Student: The target is a bacterial oligopeptide transport ATP-binding protein.

Target sequence: MLVEVKSLSKSYPLSDSHFWFKKHRRVIDQVSFSIMEGECLGLVGESGSGKSTLGRLLLGIESPDSGTVRLAGKPVRAAQTRRNTLSAVFQDYTSSINPNMTVWQAITEPLQAQRLLAPPQINQRVSEVMQRVGLAEKLRVRYPHELSGGQIQRLCIARAIATQPRFIVLDEAISSLDIPSQVQILELLLELKKELKITYFFITHDIQAAAYLCDRVLFFYQGQVVEQALVDELHAVRHDYARKLLASVMTF

Starting binder: DKKRDEEFDELYSRFEERLKNALEKGHFWRFKALANFFLDILEEKNFPEKYIEKFLKKIKELLEKN

Predicted structure:
């Protein structure tokens, strides 16, 4: 077990203009699950269901109202736990990549911030990482606006794996790409998981993408995990929401 | 038609290895997902319906070999 989530809850104040008091909306409601090392666990749900909040809680970016998140047996919000162990890839790359940085600069930034490697080792690490994600060496000097959507996503992945994390949260990481590019990125993620033994938490609204990449899927509805299933056993799901999502997939 | 046939064949050749690999490893849901991705591409590129039928025939052949 690499990641353990116990009775996790999170609420936010509503921004609506009710007259005398703030109301809270519970976004995560008593969620519990675990992720095994080397596993890809999918979280499937609709936009606005709280999926991204759960991702941020697992990354330790936000604190829960109650419950715990542990990574490798330690609280995820402990600074040492986060420093060398986890990364994220988001749908909007501007949350992680400075548009004024070249490809080389974007990949080296987390390495320099951690102070884990000397400059020659950093350069070697960047070359290795670029090769693994299929970014040509000549792209080192390019800026994000000079890249295709697929190249930008490969850059985000390169940046995320550069520090050799054990756990990566993938938050709608392919949703902005055209379908051929989505398949290429899903294949890349499968290869990286095998070669680098990375554990993934894959957040998506697309059950096909989850079925392609993941070993196991959580169906997330209204702040709760309503069912979980092995990908090979998706035909046996019982919850109405899970069945609805699977009904849209063509049967062969 | 000749141009569309070449486009289809080129696209399918990139998917065929992945489809075969998924079946060989018993990853049936990955096989289904990949097949549906290919159908979505045909729709996105406005391929005539005969290419959908051509693809489904190729899928049937792959399943019969496994």

All structures and binding outcomes here are predicted from modeled complexes, not measured.

Binder Ala33 rests against the target's Gln208 and Tyr212. How is predicted binding affected by A33K?

Tutor: Very negatively, and no reliable pose emerges. A long, charged lysine probably cannot fit where a methyl group sits. The starting design remains the parent sequence.

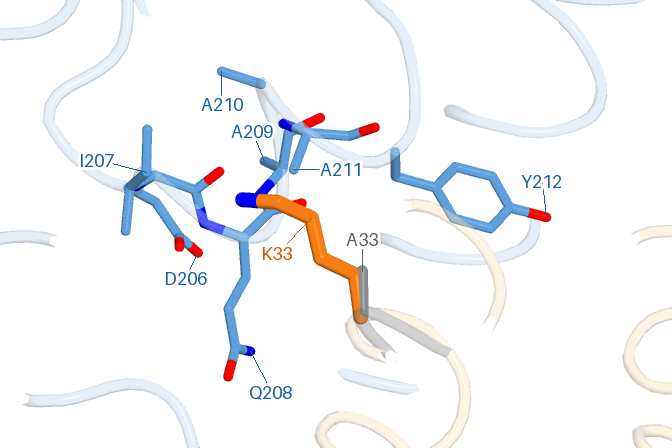
A33K laid onto the parent pose near target Gln208 and Tyr212, with the old side chain gray, the new one orange and target residues blue. Each close-up shows one of several predicted models, with close polar atoms joined by dashes; only those that persist from model to model count as bonds in the text.

Student: Binder Ile59 grazes target Phe252. Estimate whether I59M improves, impairs or maintains binding.

Tutor: It likely maintains it. Methionine sits more fully against Phe252, but binder Asn36 loses a hydrogen bond to the target backbone, perhaps offsetting that. Ile59 stays.

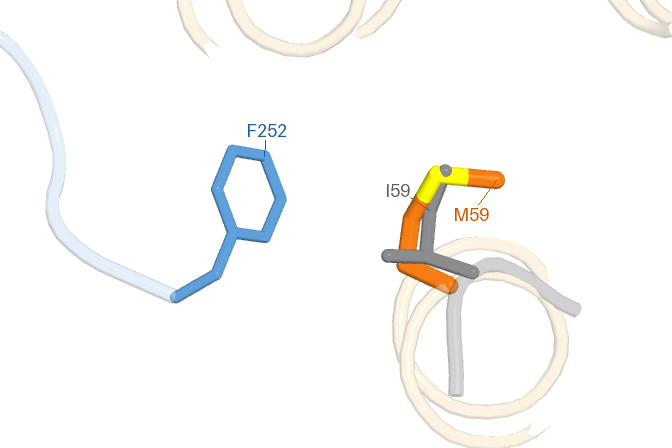
I59M beside target Phe252.

Student: Phe37, in the binder's second helix, touches target Ile179, Val183, Leu186, Gln208, Ala209 and Tyr212. Explain briefly how F37W changes binding.

Tutor: It greatly boosts predicted binding. Tryptophan meets the same residues, so its larger ring probably fills this mostly hydrophobic pocket better. Binder Arg30 also reaches target Leu190, while binder Arg18 loses its salt bridge. This variant becomes the parent sequence.

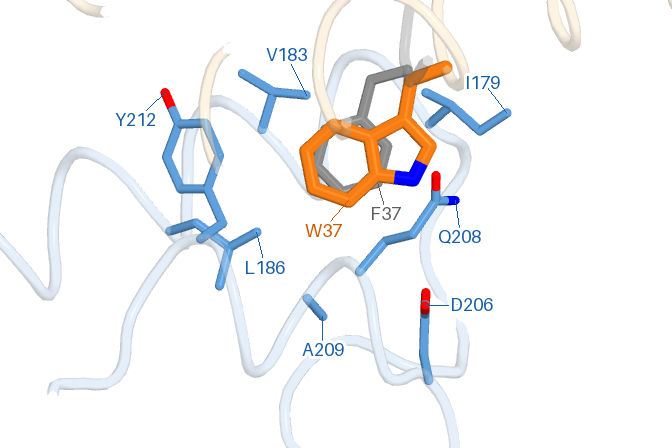
F37W among target Ile179, Val183, Leu186, Gln208, Ala209 and Tyr212.

Student: Binder Arg30 lies against target Leu190 and Tyr212 and hydrogen-bonds to the latter's backbone. What does R30K do?

Tutor: It affects predicted binding negatively. Lysine still touches Tyr212 but loses Leu190 and the hydrogen bond, suggesting that arginine's reach and guanidinium group matter beyond charge. Arg30 stays.

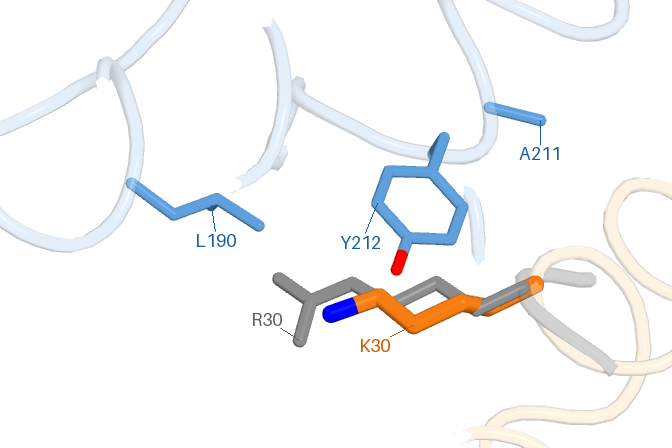
R30K near target Leu190, Ala211 and Tyr212.

Student: In this parent sequence, binder Ile59 contacts target Phe252. Is I59N likely to improve, impair or maintain binding?

Tutor: Likely maintain it. Asparagine only brushes Phe252, so this contact seems to contribute little. We keep isoleucine.

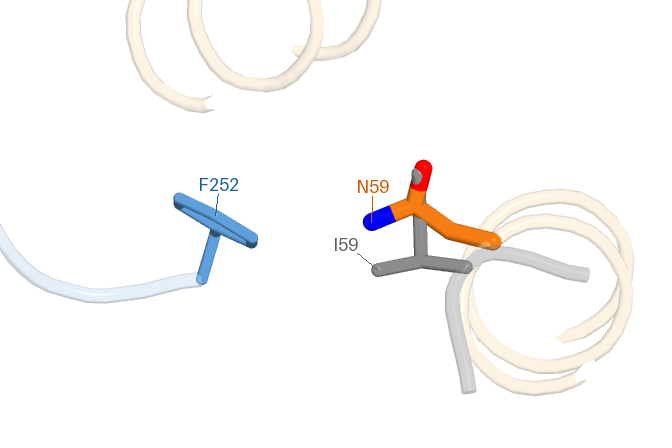
I59N beside target Phe252.

Student: Binder Trp29 nestles among target Ala211, Val231, Leu234, Leu246 and Val249, with a hydrogen bond to Val231's backbone. How does W29T change binding?

Tutor: It severely erodes predicted binding. Threonine touches only Val231 and loses that bond, presumably leaving a hydrophobic pocket largely empty. Trp29 stays.

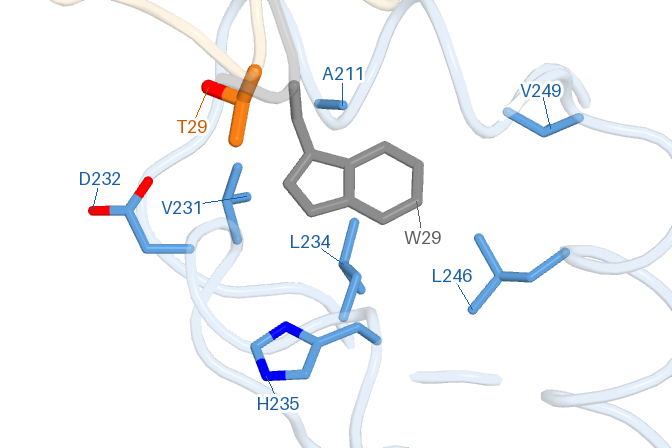
W29T among target Ala211, Val231, Leu234, Leu246 and Val249.

Student: Tyr12, in the binder's first helix, has no lasting target contact. How is binding affected by Y12F?

Tutor: It isn't, really, in the prediction. Phenylalanine also stays clear of the target, so the hydroxyl appears dispensable. The parent sequence is unchanged.

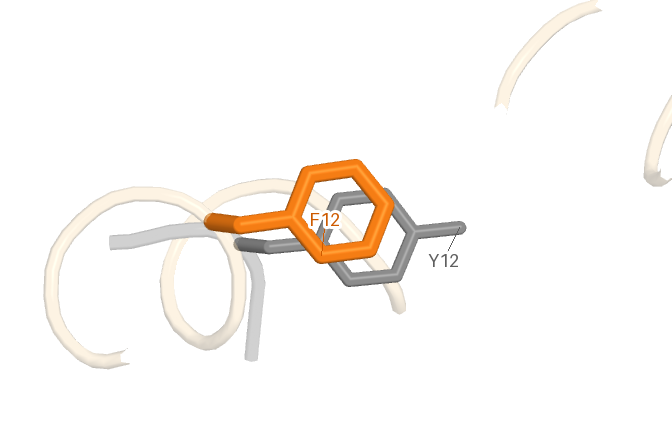
Y12F, with no target residue close enough to draw.

Student: Back to binder Trp29, in its pocket by target Val231 and Leu246. Estimate the effect of W29L.

Tutor: It likely impairs binding, though less than threonine does. Leucine touches target Val231 and Met250 but gives up the other pocket contacts and the hydrogen bond. Hydrophobicity alone seems insufficient, and tryptophan stays.

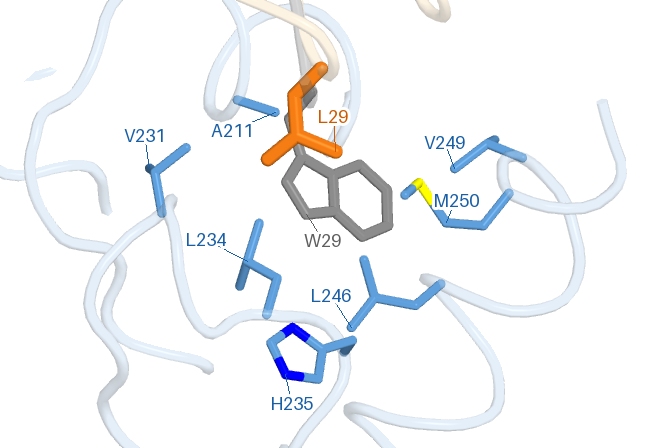
W29L near target Val231, Leu234, Leu246 and Met250.

Student: How does R30W change binding, replacing the binder arginine on target Leu190 and Tyr212?

Tutor: It sharply erodes predicted binding, leaving no trustworthy pose. A bulky, rigid ring probably cannot follow arginine's path to the Tyr212 backbone. We keep Arg30.

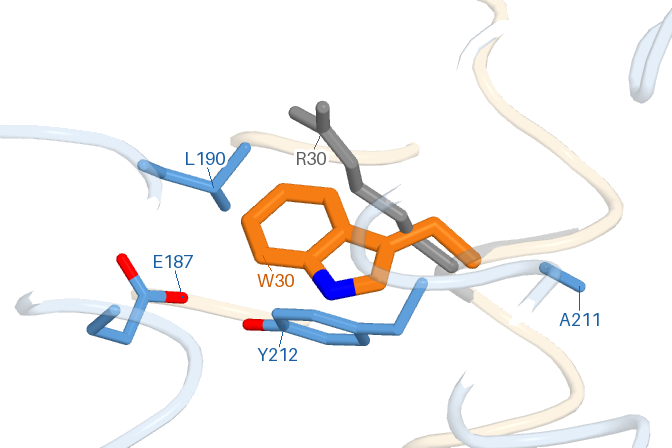
R30W laid onto the parent pose near target Glu187, Leu190 and Tyr212.

Student: Binder Leu34 also leans on target Tyr212. How is binding affected by L34Y?

Tutor: Very negatively, by prediction. The model finds no dependable placement, so crowding by the larger ring is only a guess. Leu34 stays.

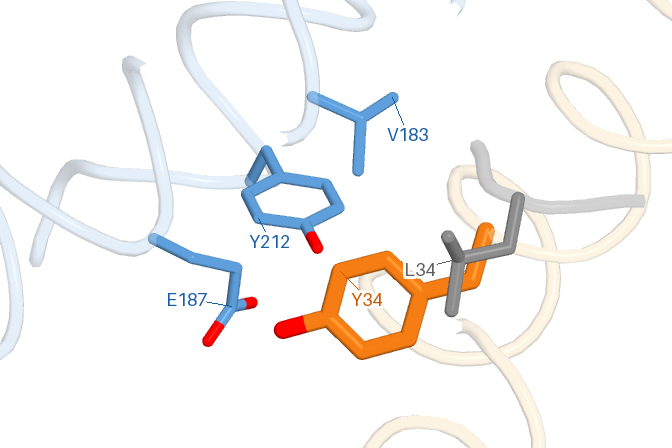
L34Y near target Val183, Glu187 and Tyr212.

Student: Ala22, in the binder's first helix, makes no consistent target contact. Estimate whether A22Y improves, impairs or maintains binding.

Tutor: It likely improves it. Tyrosine hydrogen-bonds to target Glu187 and lies against both it and Tyr212, while binder Arg18 regains its salt bridge to Glu187. The ring apparently spans a gap that alanine cannot. The new parent sequence carries F37W and A22Y.

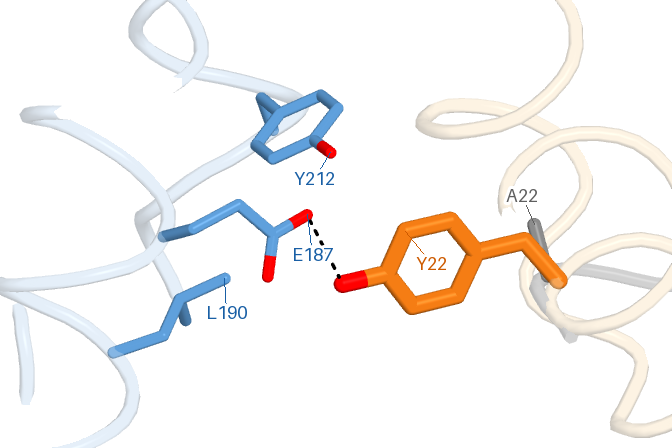
A22Y near target Glu187, Leu190 and Tyr212.

Student: Binder Trp29 still touches target Ala211, Val231, Leu234 and Leu246 and bonds to Val231's backbone. How does W29T change binding in this background?

Tutor: It again erodes predicted binding badly. Threonine touches Ala211 and Val231 and hydrogen-bonds to target Asp232, but that apparently cannot replace a buried indole ring. Tryptophan remains.

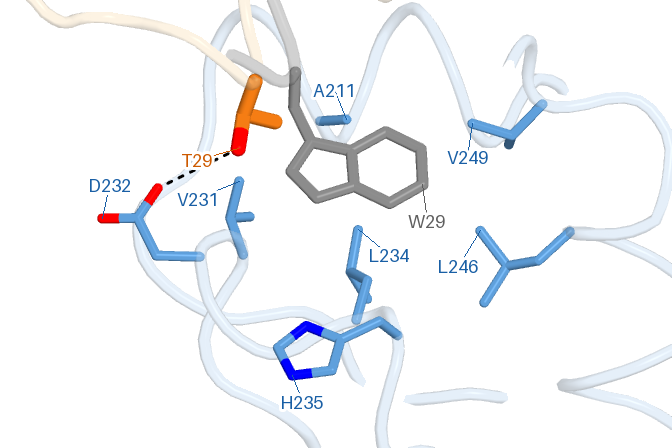
W29T near target Ala211, Val231, Asp232, Leu234 and Leu246.

Student: Binder Arg18 contacts target Val183 and forms that salt bridge with Glu187. How is binding affected by R18I?

Tutor: Hardly at all, the model suggests. Isoleucine merely skims target Val183, Glu187 and Tyr212, so the salt bridge seems expendable, perhaps because it is exposed to water. The mutation is not kept.

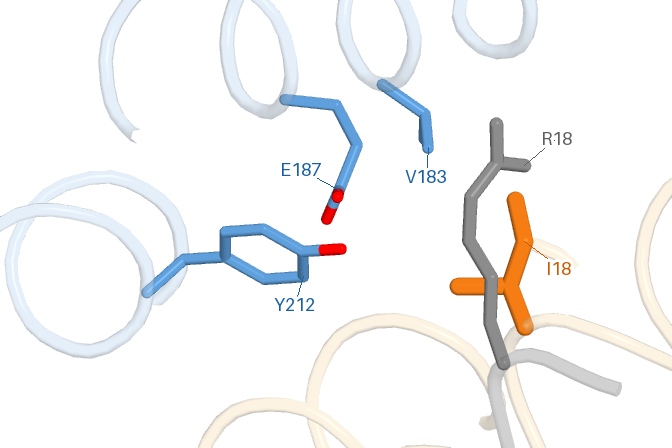
R18I near target Val183, Glu187 and Tyr212.

Student: Binder Phe15 has no stable target contact in this parent sequence. What is your estimate for F15Y?

Tutor: It likely maintains binding. Tyrosine reaches target Val183, while binder Tyr22 loses its packing against Glu187, possibly an even trade. Phe15 stays.

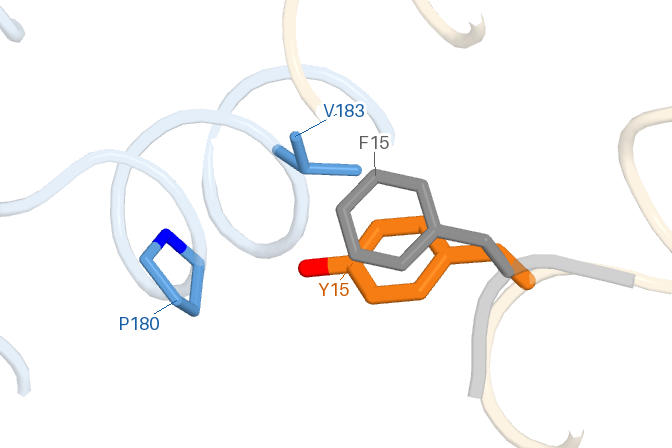
F15Y near target Pro180 and Val183.

Student: Explain how R18L changes binding, given binder Arg18's contact with target Val183 and salt bridge to Glu187.

Tutor: It boosts predicted binding. Leucine rests against Glu187, and binder Phe15 now meets Val183, though binder Tyr22 slips off Tyr212. The contacts don't clearly explain why leucine beats isoleucine; it may suit the helix better. R18L joins the parent sequence.

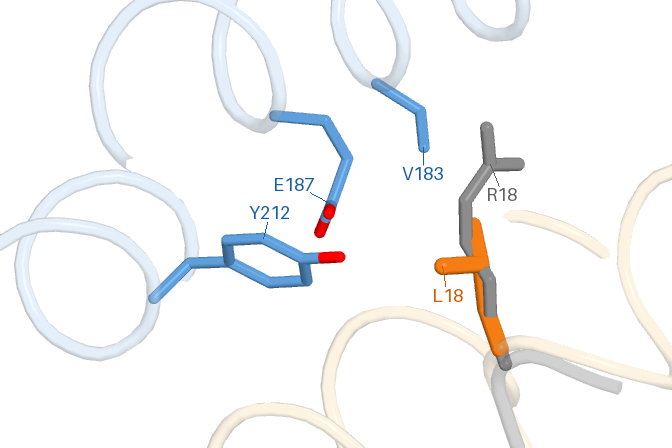
R18L near target Val183, Glu187 and Tyr212.

Student: Binder Asn36 hydrogen-bonds to target Gln208 and the Met250 backbone, and touches Met250 and Phe252. How is binding affected by N36I?

Tutor: Negatively, in the prediction. Isoleucine contacts Gln208 and Phe252 but can form neither hydrogen bond, probably leaving polar target groups unpaired. Asn36 stays.

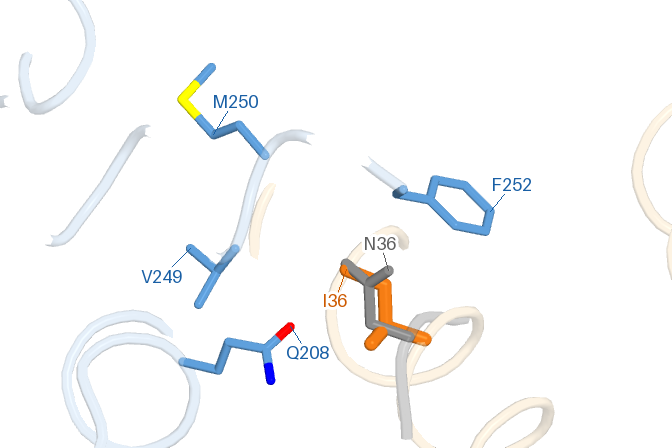
N36I near target Gln208, Met250 and Phe252.

Student: Estimate the effect of N36A, at that same binder link between target Gln208 and Met250.

Tutor: It likely impairs binding too. Alanine scarcely reaches either residue. Since a small and a bulky nonpolar side chain both fall short, the amide's hydrogen bonds probably matter. We keep asparagine.

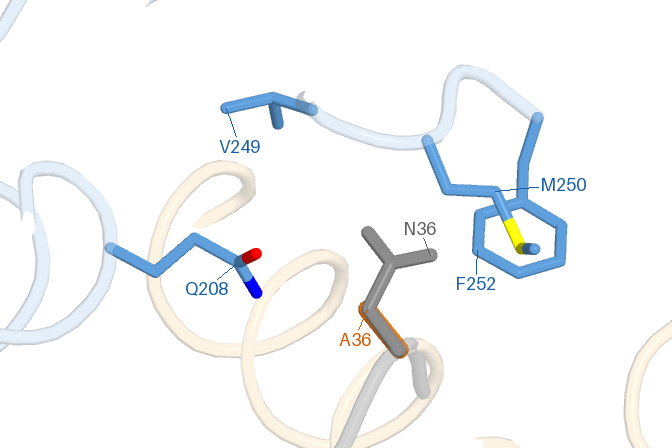
N36A near target Gln208, Met250 and Phe252.

Student: Binder Glu44 just brushes target Ile179. How does E44K change binding?

Tutor: It leaves predicted binding as is. Lysine is equally distant, so charge seems unimportant at this edge. Glu44 stays.

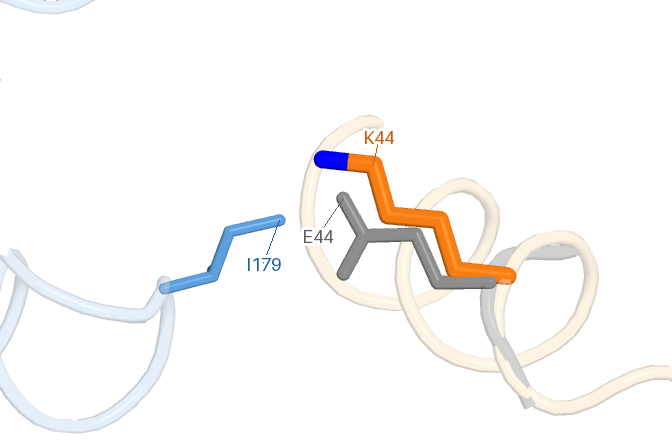
E44K beside target Ile179.

Student: Which design comes out best overall?

Tutor: The one carrying F37W, A22Y and R18L, which is predicted to bind far better than the start, with a confidently modeled interface.

Final binder: DKKRDEEFDELYSRFEELLKNYLEKGHFWRFKALANWFLDILEEKNFPEKYIEKFLKKIKELLEKN

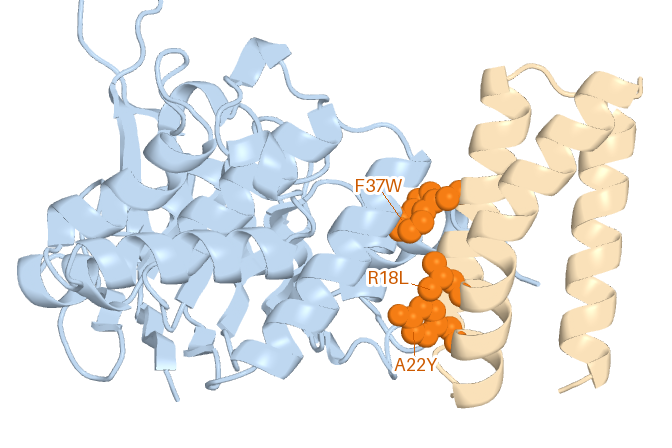
The whole final complex, with the target pale blue, the binder pale orange and the side chains changed from the start as orange spheres.

Student: So what does this target want from a binder?

Tutor: The predictions favor two tryptophans on the binder's second helix. Trp37 fills the pocket around target Ile179, Val183, Leu186 and Tyr212. Trp29 fills the one lined by target Ala211, Val231, Leu234 and Leu246.

They also favor specific hydrogen bonds: binder Arg30 to the target's Tyr212 backbone, and binder Asn36 to target Gln208 and the Met250 backbone. On the binder's first helix, Tyr22 and Leu18 are preferred against target Glu187, where a salt bridge appears unnecessary.

Binder positions 12, 15, 44 and 59 tolerate the mutations tried, with no predicted gain. The changes to avoid are shrinking Trp29, replacing Arg30 with lysine or tryptophan, removing Asn36's amide, and putting larger side chains beside target Tyr212 in place of binder Ala33 or Leu34.